The target is the Large polyvalent protein-associated domain-containing protein of Candidatus Saccharibacteria, possibly just one domain of it.

Target sequence: MKINQKIENYIREKYGDKRFYQLGSYNGQECYLVSLAKDDDWIDDNYYLLFDSLGNLVREIYAGGQFIDEETEEIKLAAKIEKYFSK

Starting nanobody, numbered sequentially along the chain: QVQLQESGGGLVQAGGSLRLSCAASGTLLSRNPGGWYRQAPGKEREFVATINLLGLTNYADSVKGRFTISRDNAKNTVYLQMNSLKPEDTAVYYCAVREYSNEPTDYWGQGTQVTVSS

All structures and outcomes here are computed, not measured, and real binding may differ.

## Variant 1: G35A and R98Y

The binder's Gly35, in CDR1, grazes target Trp42, while Arg98, in CDR3, rests against that tryptophan and forms a salt bridge with target Asp39. With G35A and R98Y, predicted binding is greatly reduced, and no reliable pose emerges. Tyrosine cannot replace the charge pairing, though crowding by alanine could also contribute.

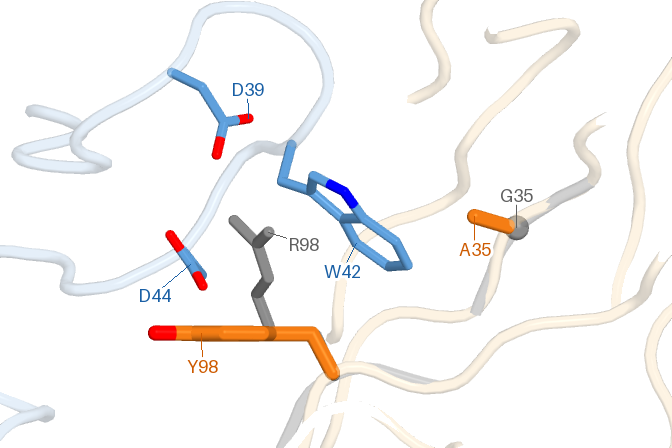
R98Y and G35A overlaid on the parent's pose near target Asp39, Trp42 and Asp44, with old side chains gray, new ones orange and target residues blue. These views use one predicted model apiece and draw its polar contacts as dashes; the text counts only contacts that most of the models share.

## Variant 2: G34A and L56R

The starting design remains the parent, the design to beat. G34A changes another glycine bordering target Trp42, and L56R replaces a CDR2 leucine lying against target Tyr21 and Ile43. Computed binding drops steeply, leaving the complex uncertain. A charge may be unwelcome on that hydrophobic surface, but the effects cannot be separated.

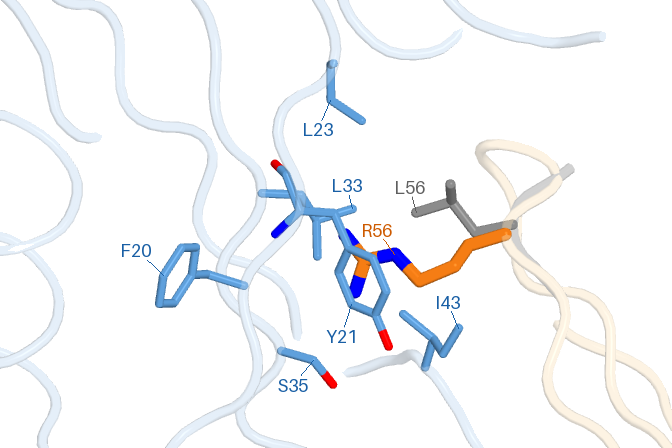
L56R overlaid on the parent's pose near target Tyr21, Leu23 and Ile43.

## Variant 3: T50R and Y100V

T50R replaces a CDR2 threonine that touches target Asp41 and Trp42 and hydrogen-bonds to the Asp41 backbone. Y100V removes a CDR3 ring that hydrogen-bonds to target Asp45 and lies along Gly64 and Gly65. This is a much poorer predicted binder, with no dependable placement. Despite the acidic surroundings, arginine may be too long for threonine's niche.

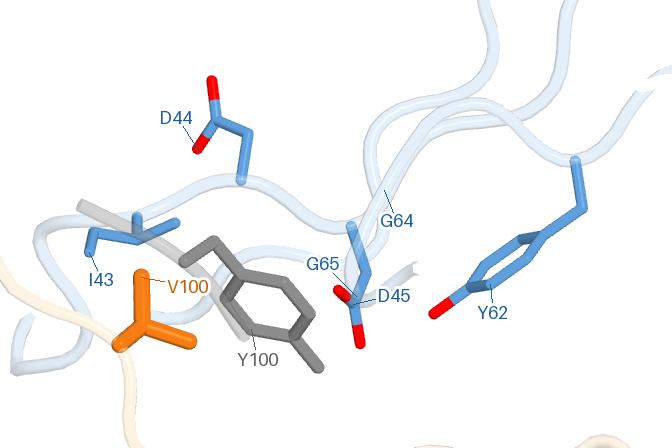
Y100V with target Asp44, Asp45, Gly64 and Gly65.

## Variant 4: L53V and Y100P

The binder's Leu53 leans on target Glu82 and hydrogen-bonds through its backbone to Ser86. L53V shortens it, while Y100P replaces the tyrosine contacting target Asp45. Predicted binding is improved, and this variant becomes the parent.

Val53 keeps the backbone bond, Pro100 settles against target Asp44, and binder Asn102 gains a backbone hydrogen bond to target Lys38. Proline may stiffen CDR3 in a useful shape, although the gain belongs to the pair.

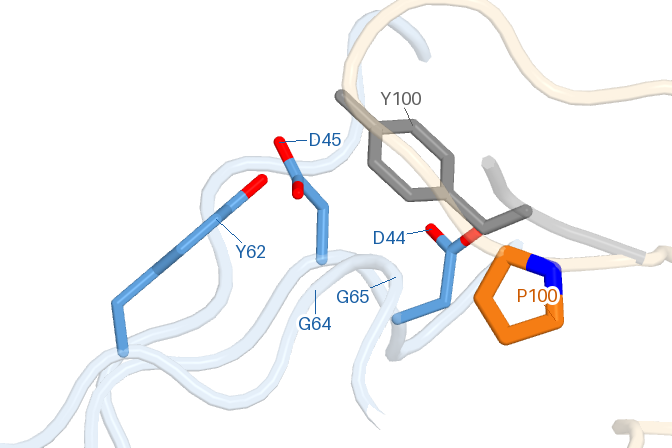
Y100P with target Asp44, Asp45, Gly64 and Gly65.

## Variant 5: G34S and G35S

G34S and G35S add small polar side chains to both glycines skirting target Trp42. Computed binding goes down sharply, and the pose becomes unreliable. Since the glycines make so little contact, their value may lie in leaving space or permitting a particular backbone shape.

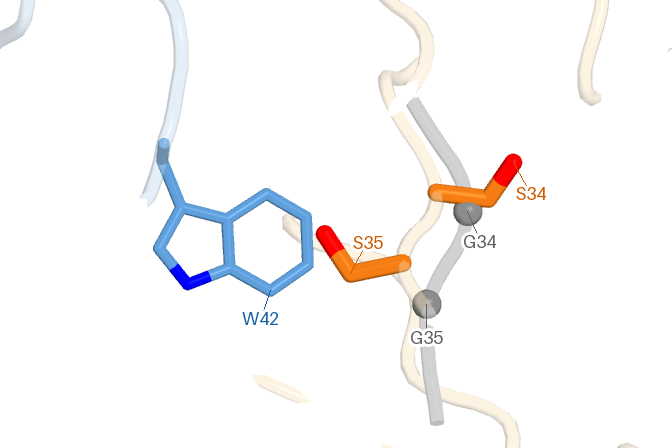
G34S and G35S beside target Trp42.

## Variant 6: R31K and L56R

R31K alters a CDR1 arginine with no lasting target contact, and L56R again replaces the leucine on target Tyr21 and Ile43. Predicted binding is far weaker, without a credible pose. Arg56 is common to two such results, which casts suspicion on it without isolating it.

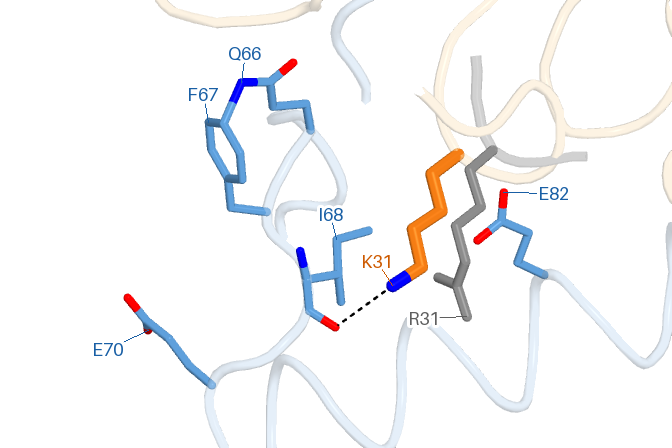
R31K with target Gln66, Phe67, Glu70 and Glu82.

## Variant 7: R31K and N52S

Here R31K, away from any steady contact, accompanies N52S. The binder's Asn52 touches target Ile43 and hydrogen-bonds to its backbone. The result is a much poorer predicted binder.

Lys31 stays unengaged, and Ser52 still touches Ile43 but loses the hydrogen bond, perhaps because it is too short. Binder Arg71 also loses its bond to target Ser86.

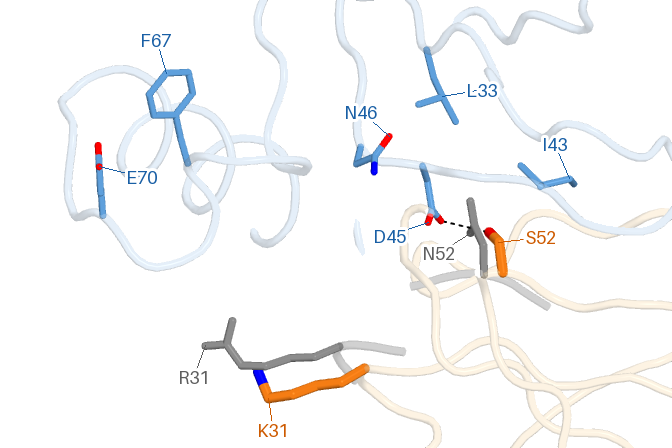
N52S and R31K with target Ile43, Asp45, Phe67 and Glu70.

## Variant 8: G34E and L56W

G34E places an acid at the glycine near target Trp42, and L56W enlarges the leucine on target Tyr21 and Ile43. Computed binding falls heavily, with no well-defined complex. Glutamate may be repelled by the aspartates flanking Trp42, or tryptophan may be too bulky.

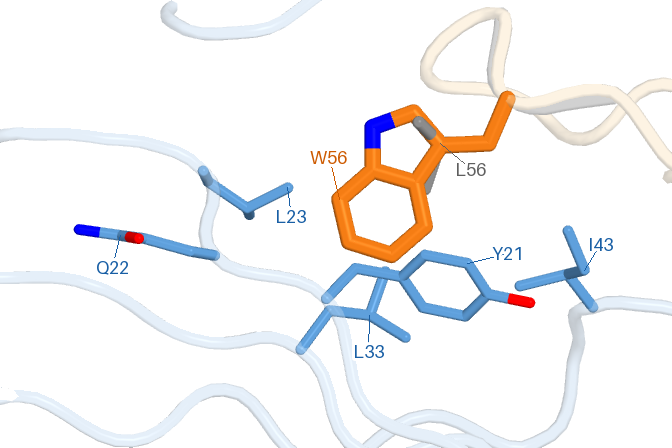
L56W overlaid on the parent's pose near target Tyr21, Leu23 and Ile43.

## Variant 9: G34T and A96T

The binder's Gly34 brushes target Trp42, and Ala96 sits against it. With G34T and A96T, predicted binding is reduced.

Both threonines keep those contacts, but binder Tyr37 no longer packs against target Asp41 and Trp42, and the bond from binder Arg71 to target Ser86 disappears. The added bulk seems to fit only by shifting how the tryptophan is held.

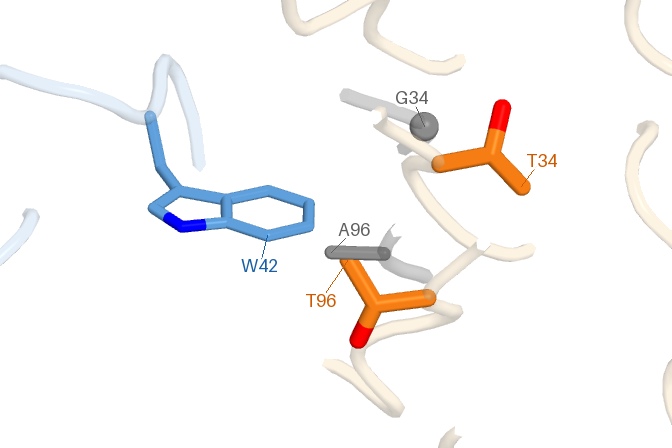
A96T and G34T around target Trp42.

## Variant 10: G35R and N58P

G35R puts a long side chain at the glycine bordering target Trp42. N58P replaces a CDR2 asparagine that hydrogen-bonds to the backbone of target Asp40 and Asp41. Computed binding goes down a long way, and no trustworthy pose remains. Proline cannot donate those bonds, and arginine may crowd the tryptophan.

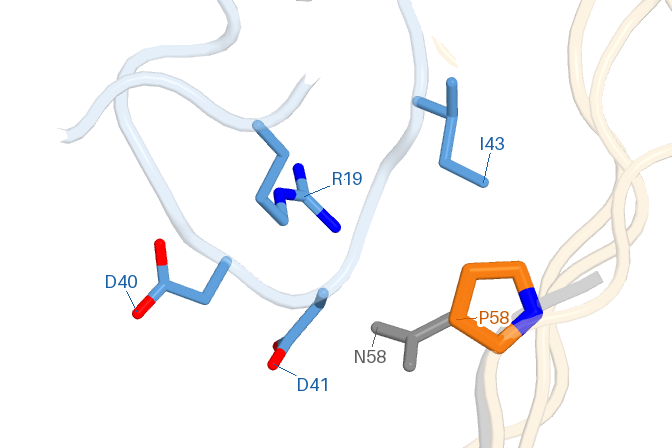
N58P overlaid on the parent's pose near target Asp40 and Asp41.

## Variant 11: G34R and N58Q

N58Q lengthens the amide bonded to target Asp40 and Asp41, while G34R replaces the glycine near target Trp42. The variant is a far poorer predicted binder whose placement is uncertain. The extra methylene may misalign the amide, though Arg34 alone could be responsible.

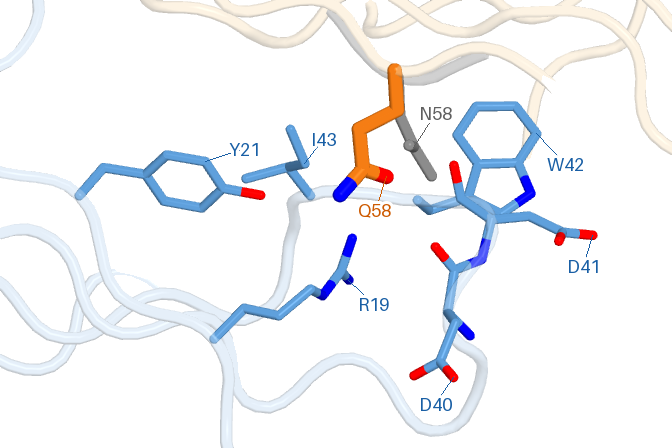
N58Q overlaid on the parent's pose near target Asp40, Asp41 and Trp42.

## Variant 12: N52L and L56W

N52L and L56W change two binder residues that touch target Ile43, with Asn52 also bonding to its backbone and Leu56 reaching Tyr21. Predicted binding is strongly reduced, and the model settles on no clear pose. Leucine approximates asparagine's size but cannot make its hydrogen bond, and tryptophan may add a clash.

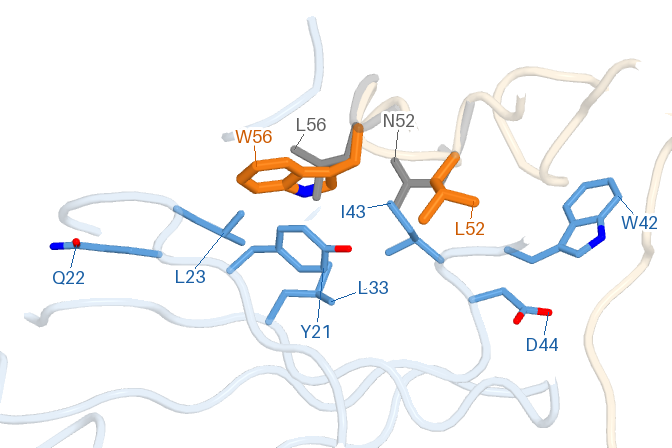
L56W and N52L overlaid on the parent's pose near target Tyr21 and Ile43.

## Variant 13: R31H and L54N

R31H changes the unengaged arginine. L54N replaces a CDR2 leucine nestled among target Leu23, Leu33, Tyr48, Glu82 and Phe85, whose backbone bonds to that of target Lys87. Computed binding declines sharply, with no convincing complex. Burying a polar amide in this largely hydrophobic pocket is the likelier cause.

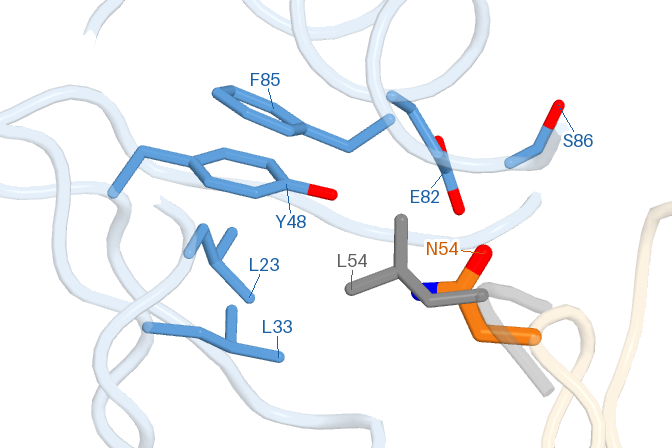
L54N with target Leu23, Leu33, Tyr48 and Phe85.

## Variant 14: L54V and S101N

L54V shortens the same pocket-filling leucine, and S101N changes a CDR3 serine in light contact with target Asp44, Asp45 and Gly65. This variant is a better predicted binder and takes over as the parent.

Val54 keeps target Leu23, Tyr48, Glu82 and Phe85 but gives up Leu33 and the Lys87 bond, while binder Leu56 now reaches Leu23. Asn101 only skims target Asp45, Tyr62, Gly65 and Gln66. Binder Thr50 stops packing against target Asp41, and binder Arg71 releases target Ser86, so that bond appears dispensable. Valine may let CDR2 settle more snugly, but the contacts do not clearly explain the gain.

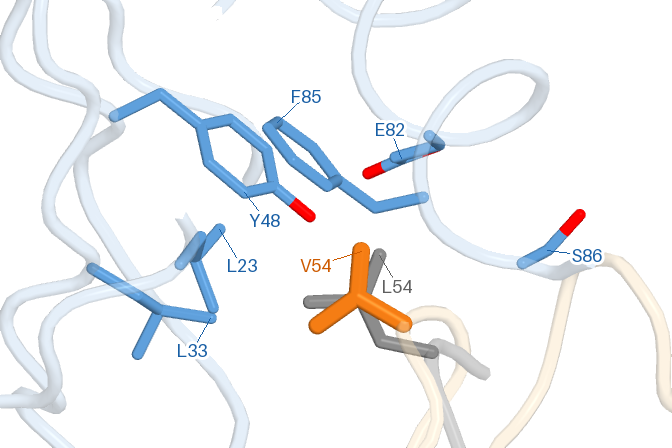
L54V with target Leu23, Tyr48, Glu82 and Phe85.

## Variant 15: N52Q and T57R

N52Q extends the asparagine bonded to the backbone of target Ile43, and T57R replaces a threonine that only grazes Ile43. Predicted binding is much reduced, and the pose is unresolved. Shorter, nonpolar and longer replacements have now all fared badly at position 52, suggesting a need for asparagine's exact reach, although none was tried alone.

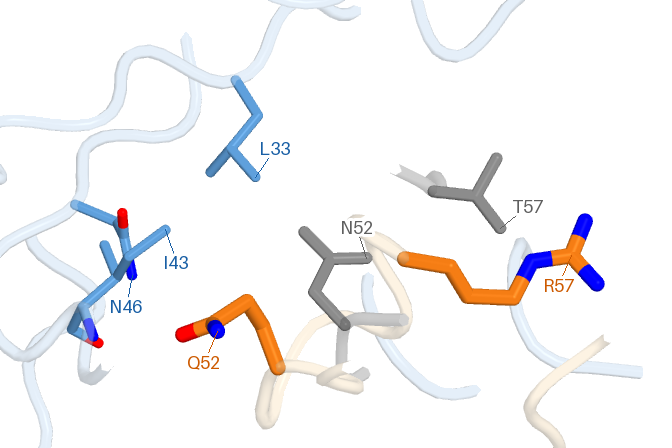
N52Q and T57R with target Leu33, Ile43 and Asn46.

## Variant 16: P33V and R98G

The binder's Pro33 and Arg98 both press against target Trp42, and in this parent Arg98 forms salt bridges with target Asp39 and Asp44. Under P33V and R98G, computed binding goes down steeply, with no reliable arrangement. Glycine offers neither charge nor side-chain packing, and losing proline may loosen CDR1.

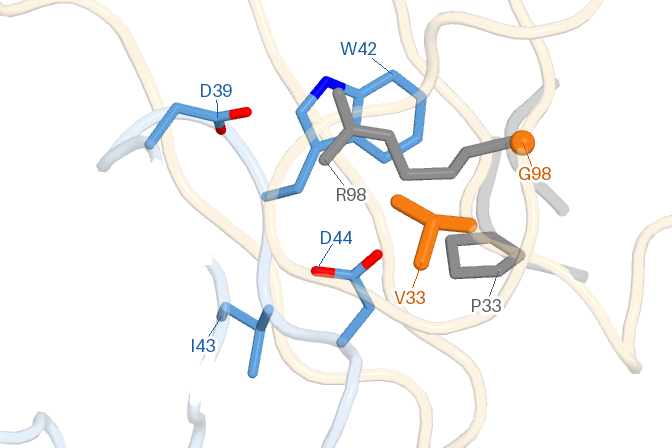
R98G and P33V overlaid on the parent's pose near target Asp39, Trp42 and Asp44.

## Variant 17: G35I and R98I

G35I adds a branched side chain beside target Trp42, and R98I replaces the arginine that touches this ring and pairs with target Asp39 and Asp44. The outcome is a far poorer predicted binder, lacking a credible pose. Isoleucine at 98 cannot form salt bridges, and at 35 it may obstruct the tryptophan.

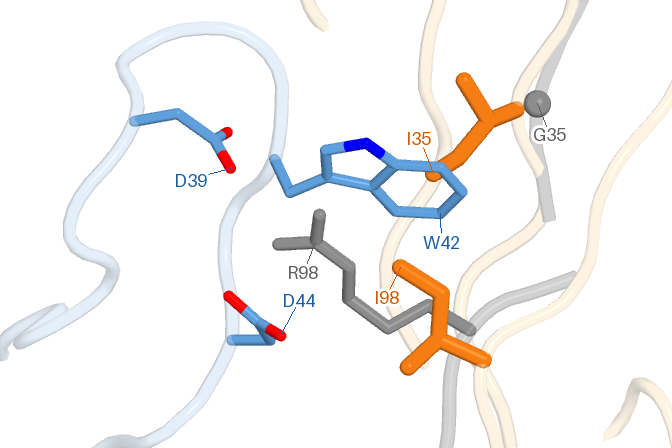
R98I and G35I overlaid on the parent's pose near target Asp39, Trp42 and Asp44.

## What the predictions favor

The best design is variant 14, carrying L53V, L54V, Y100P and S101N. Its predicted binding is greatly improved over the start, and its interface is modelled with confidence.

Final sequence: QVQLQESGGGLVQAGGSLRLSCAASGTLLSRNPGGWYRQAPGKEREFVATINVVGLTNYADSVKGRFTISRDNAKNTVYLQMNSLKPEDTAVYYCAVREPNNEPTDYWGQGTQVTVSS

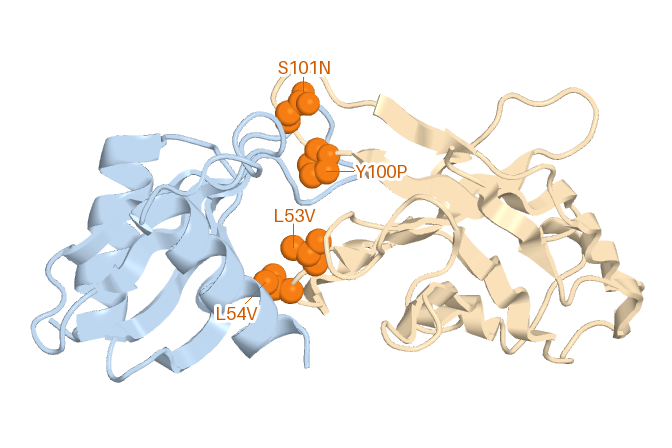
The final complex, with the target pale blue, the binder pale orange and the substituted side chains as orange spheres.

The predictions favor a close fit around target Trp42, supplied by binder Pro33, Tyr37, Thr50, Ala96 and Arg98, with glycines kept at 34 and 35. The surrounding acidic loop suits a positive charge at binder position 98, pairing with target Asp39 and Asp44, and short polar side chains at 50, 52 and 58 that bond to its backbone. Framework Tyr37 and Phe47 also engage target Asp41.

The target's hydrophobic patch favors modest aliphatic side chains: binder Val54 among Leu23, Tyr48 and Phe85, and binder Leu56 across Tyr21, Leu23 and Ile43. Nearby, binder Val53 rests on target Glu82, while CDR3 accommodates Pro100 against target Asp44.

Because substitutions always came in pairs, individual preferences remain inferences. The pattern argues against adding bulk around target Trp42, removing the binder's Arg98, replacing its Asn52 or Asn58, and putting polar, charged or oversized side chains on the hydrophobic patch.